Side-chain swaps in a minibinder against a DinB-like domain

The target was a DinB-like domain-containing protein, possibly a single domain of a longer chain. Its binding site was built mainly from helices and loops, and mixed aromatic side chains with histidines and charged groups.

Target sequence: MIKKPRYDEYRPYFATYIDLVPDNADVLQVLKDNQQKTFDFFSSLSNEQAMYTYAEGKWTLKEVLGHMIDTERVFSYRAFVFSREDISLPGFDQDTYINSTDYNNRDILDLAGEYKALREATLYLYRSFSHEQLTRSGVASGNLVNVAALVHMTAGHELYHLNLIEERYQQ

Starting binder, 81 residues: SLTEEQKRERRRILRIARKAFQGAAEEVQDEGEDLDDVRADAKIKEKFRVHFRAGGGDPALFDYVFDNFAKLQAQSNADEQ

Binder helix 1 lay against target Y7, P12, Y13, T16 and Y160. The following loop ran past target H67, H157 and H161, then R78 and the stretch from G91 to Q94. Helix 2 met target R11, Y13, D93 and D95, while helix 3 faced target D8, R11 and P12.

All structures and effects on binding were computed, not measured. Each variant was made from the current lead, initially the starting binder, and compared with it.

1. Q29L replaced a helix 1 glutamine that hydrogen-bonded to target T16 and rested against Y160. The swap was expected to enhance affinity, and the variant became the current lead. Leucine gave up the hydrogen bond but nestled among target T16, Y17 and Y160. A compact nonpolar side chain probably suited these rings and the threonine methyl better than an amide did.

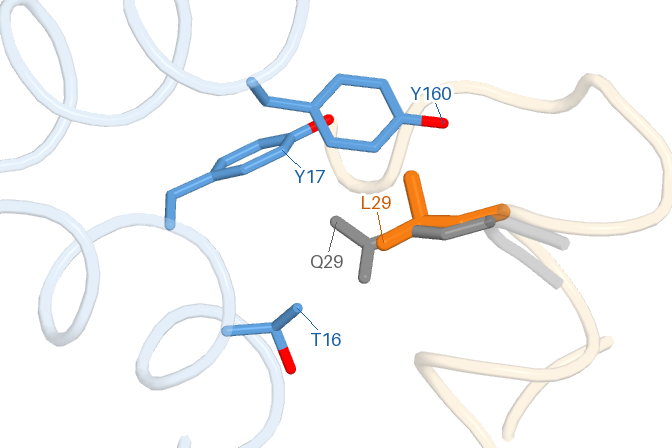
Q29L beside target T16, Y17 and Y160, with the old side chain gray, the new one orange and target residues blue. Only one of the repeated predictions is pictured each time, with dashes for its possible hydrogen bonds; the description keeps to bonds found in a majority of the models.

2. D34M/V38Y changed two loop residues. Binder D34 had hydrogen-bonded to target Y17, H67, H157 and H161, while V38 lay against target F92 and D93 and paired its backbone with that of F92. A large reduction in affinity was expected. Methionine touched target H67 and Q94 without the hydrogen bonds, and tyrosine only grazed target S141. Either loss could have mattered, and the pair did not separate them.

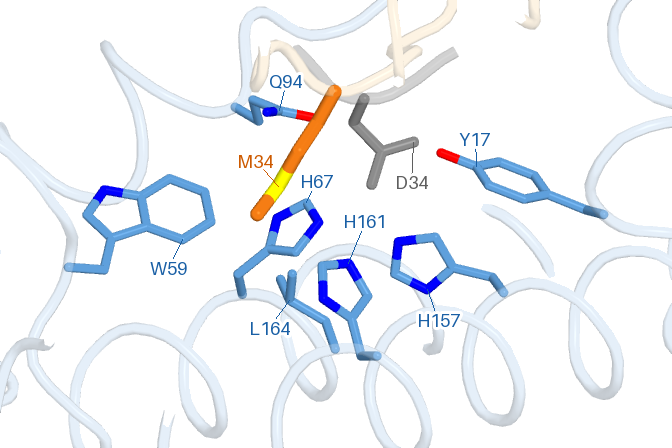
D34M among target Y17, H67, Q94, H157 and H161.

3. V38A/F66H shortened the valine beside target F92 and replaced a helix 3 phenylalanine that met target R11 through packing and a backbone hydrogen bond. Together they were expected to reduce affinity. Alanine lost the hold on target F92, histidine bonded to target Y13 instead of R11, and binder D34 lost its bonds to target Y17 and H157. This suggested a shifted loop, though neither swap could be blamed alone.

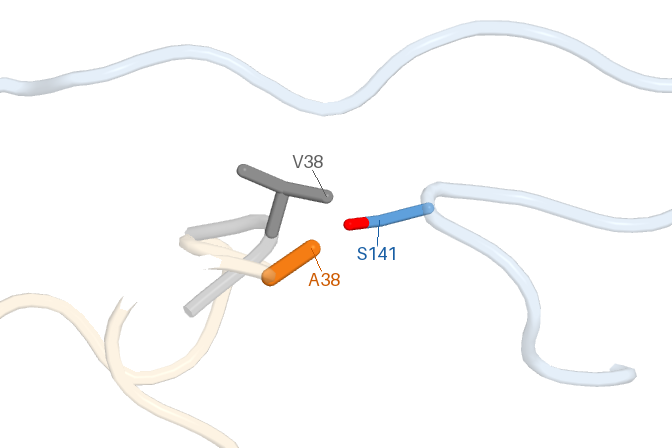
V38A near target S141, with the old binder laid onto the new pose.

4. D36W exchanged a loop aspartate that formed a salt bridge with target R78 and touched F14 and F75. Expected affinity fell sharply. Tryptophan lay instead along target D93, Q94 and D95, hydrogen-bonding to Q94. Binder D37 took over the bridge to R78, but L35 lost target F14. The bulky, uncharged ring probably could not occupy the aspartate's place and rearranged the loop.

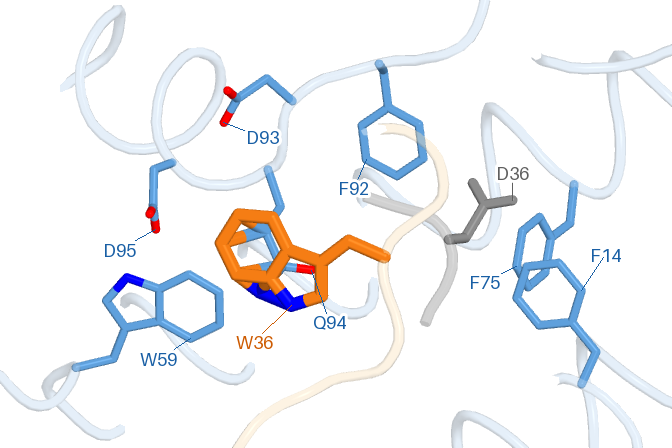
D36W with target F14, F75, D93, Q94 and D95.

5. L35F/V38I enlarged two nonpolar loop residues. The leucine had packed against target Y13, F14 and Y17, and the valine against target F92 and D93. This variant was expected to reduce affinity greatly. Phenylalanine lost F14, isoleucine touched target G91 and F92 without the backbone bond, and binder D36 lost its salt bridge. The loop seemed to have little room for extra bulk at one or both positions.

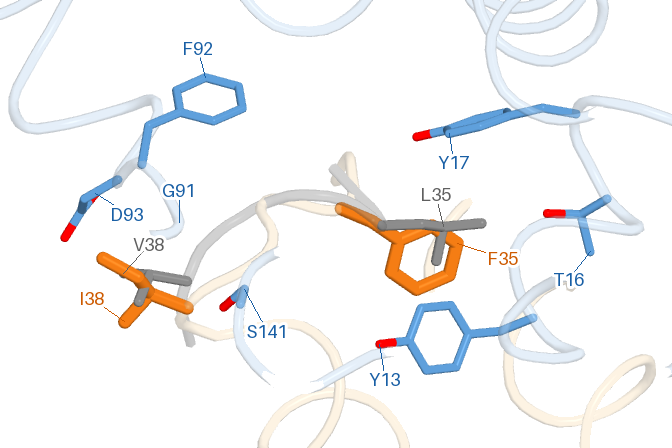
L35F/V38I with target Y13, Y17, G91 and F92.

6. D34T altered only the aspartate bonded to target Y17 and the histidine cluster. The swap was expected to reduce affinity steeply. Threonine merely packed against target H161, and binder L35 and D36 both lost target F14. A short, neutral hydroxyl side chain apparently could not replace a carboxylate, which can accept hydrogen bonds from several directions.

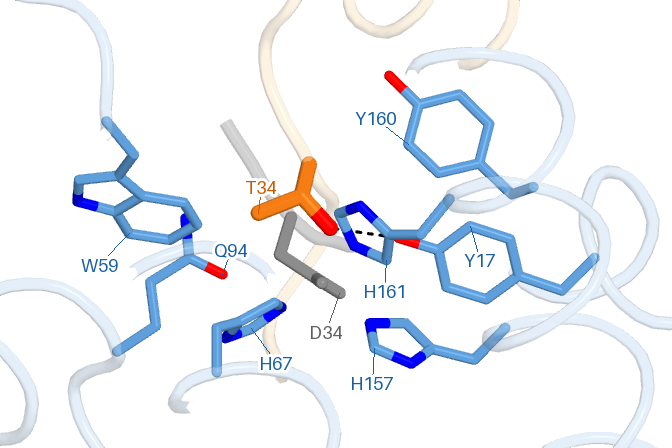
D34T with target Y17, H67, H157 and H161.

7. R39Y replaced the helix 2 arginine that formed salt bridges with target D93 and D95. Affinity was expected to stay about the same, and the current lead kept its arginine. Tyrosine only brushed D93, so the bridges seemed to add little net benefit, as often happens when water competes for charged groups.

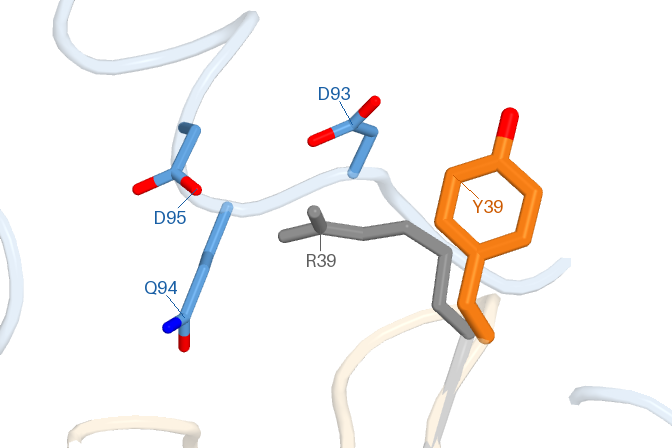
R39Y beside target D93, Q94 and D95.

8. L29Y put an aromatic ring where leucine had sat among target T16, Y17 and Y160. A large loss of affinity was predicted. Tyrosine kept Y160 but reached toward target L164 and E167, hydrogen-bonding to both, while binder D34 and L35 lost packing on target H67 and F14, respectively. The ring was probably too large for the leucine's niche, and its new bonds did not appear to compensate.

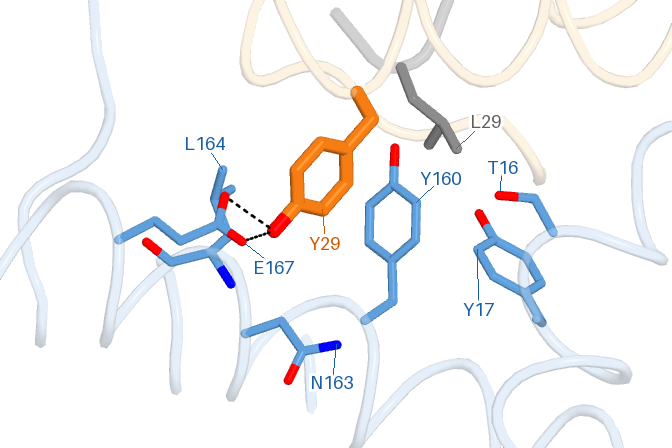
L29Y with target T16, Y17, Y160, L164 and E167.

9. E33L changed a loop glutamate that had scarcely reached target Q94. It was expected to enhance affinity and joined Q29L in the current lead. Leucine packed against Q94, and the backbones of binder G32 and D34 gained hydrogen bonds to that residue, although D34 lost its bond to target Y17. Nonpolar contact along the glutamine may have settled the loop closer to the target.

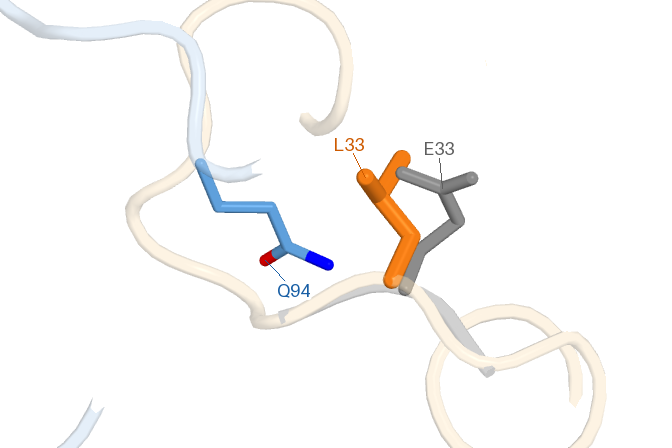
E33L next to target Q94.

10. F69M replaced a helix 3 phenylalanine resting on target P12. No appreciable change in affinity was expected, and the swap was not kept. Methionine preserved the P12 contact and also reached target Y7, suggesting that this position did not need an aromatic ring.

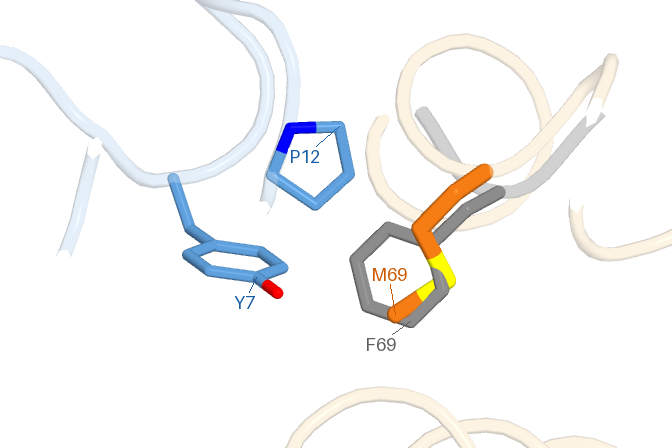
F69M with target Y7 and P12.

11. F69A/A70N changed helix 3 neighbors that touched target P12 and D8, respectively. The pair was expected to enhance affinity, and both swaps entered the current lead. Alanine still met P12, while asparagine hydrogen-bonded to the backbone of target D8 and Y10 and packed against L144. The amide plausibly satisfied exposed backbone groups, perhaps helped by a smaller neighbor, but neither swap was tested alone.

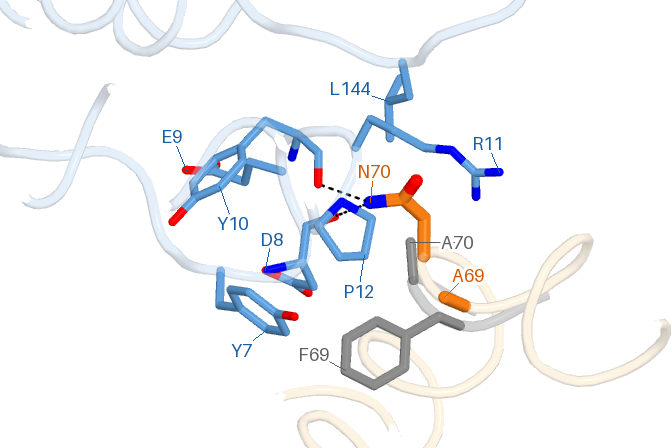
F69A/A70N with target D8, Y10, P12 and L144.

12. A74G removed a helix 3 methyl group that lay against target D8. Reduced affinity was expected. Glycine hardly contacted D8, and binder A69 and N70 lost their packing on target P12 and L144. Both the missing methyl and glycine's tendency to loosen helices could have contributed.

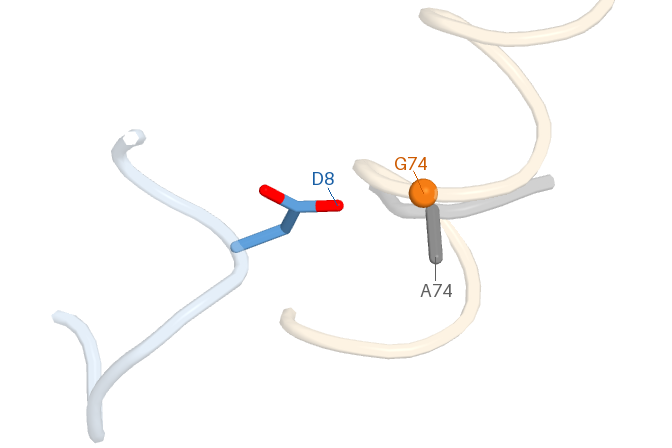
A74G beside target D8.

13. R39V/I44A shortened two helix 2 residues, the arginine paired with target D93 and D95 and an isoleucine on target Y13. The combination was expected to reduce affinity severely. Valine lost the salt bridges, alanine still touched Y13, and binder L29 and L33 lost target Y17 and Q94, respectively. Since R39Y had been tolerated, thinner packing at binder position 44 was a plausible cause, but valine's poor fit to helices was another.

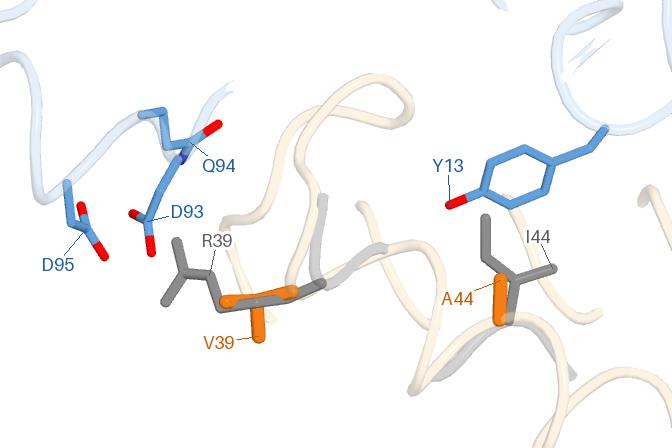
R39V/I44A with target Y13, D93, Q94 and D95.

14. D36L/V38L placed leucines at the loop positions that had bridged to target R78 and paired with the backbone of target F92. Expected affinity was greatly reduced. The binder could not be placed reliably on the target, so no contacts could explain the result. It did agree with the earlier variants involving either position.

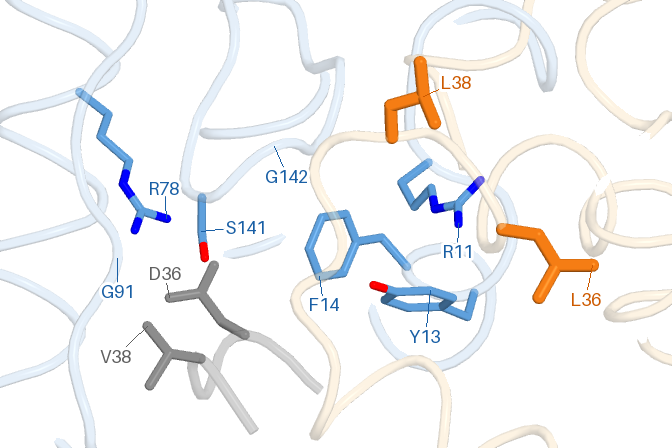
D36L/V38L laid onto the earlier design's pose, near target Y13, F14, R78, G91 and S141.

15. F21I replaced a helix 1 ring lying on target P12 and Y13. This swap was expected to reduce affinity. Isoleucine touched the same residues, but binder F66 lost target R11 and A69 lost target P12. A flat ring probably fitted the proline and tyrosine better than a branched chain, and may have helped position helix 3.

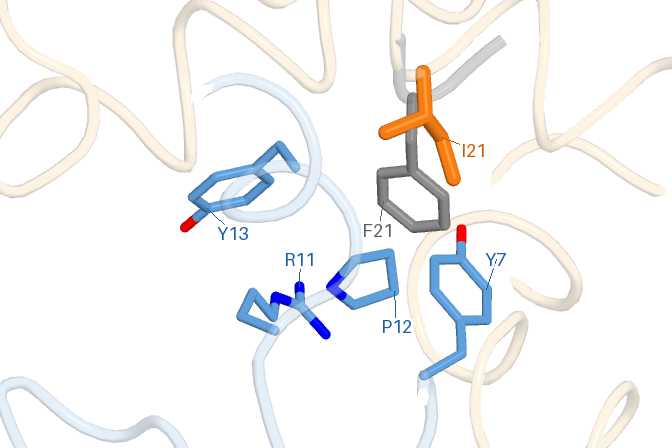
F21I with target Y7, R11, P12 and Y13.

16. D34L exchanged the aspartate, which in the current lead bonded to target Y17, H67, H157 and H161, for a nonpolar residue of similar shape. Affinity was expected to fall. Leucine packed against target H67, Q94, Y160 and H161 and kept the backbone bond to Q94, but its side chain could make no hydrogen bonds. That packing may have made the loss milder than with threonine, without replacing the polar network.

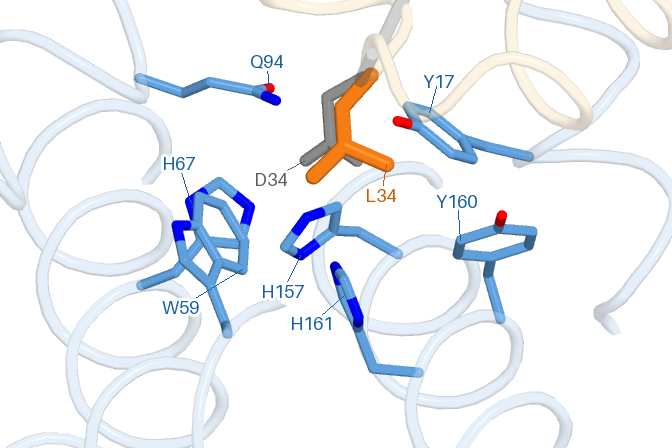
D34L among target Y17, H67, Q94, H157, Y160 and H161.

The best design overall was variant 11, carrying Q29L/E33L/F69A/A70N. Together these swaps were expected to enhance affinity greatly over the start, and the interface was modelled with confidence.

Final sequence: SLTEEQKRERRRILRIARKAFQGAAEEVLDEGLDLDDVRADAKIKEKFRVHFRAGGGDPALFDYVFDNANKLQAQSNADEQ

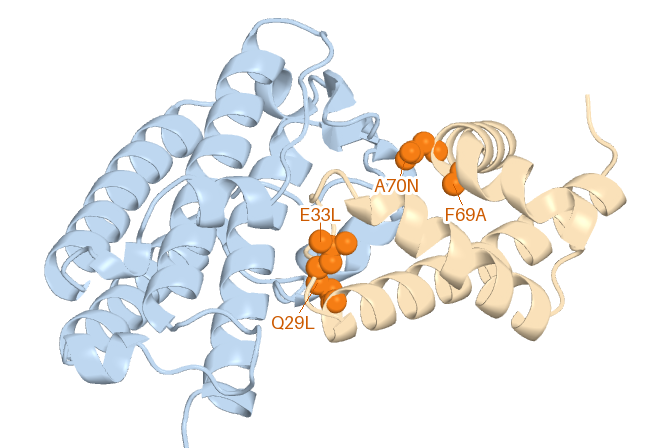
The whole final complex, with the target pale blue, the binder pale orange and side chains that differ from the start as orange spheres.

The predictions favored a binder anchored by its loop. Aspartate was preferred at binder position 34, facing the target's histidines and Y17, and at 36, facing target R78. Modestly sized nonpolar residues, L35 and V38, completed this anchor, although they were changed only in paired swaps. Around it, the models preferred leucine at binder position 29, against target Y17 and Y160, and at 33, against target Q94.

Along the target's stretch from D8 to Y13, they favored an aromatic ring at binder position 21, alanine at 69 together with a backbone-binding asparagine at 70, alanine at 74 and possibly a substantial nonpolar residue at 44. Binder positions 39 and 69 allowed some variety. The predictions argued against removing the loop's carboxylates at 34 and 36, adding bulk from 35 to 38, and placing tyrosine at 29 or glycine at 74.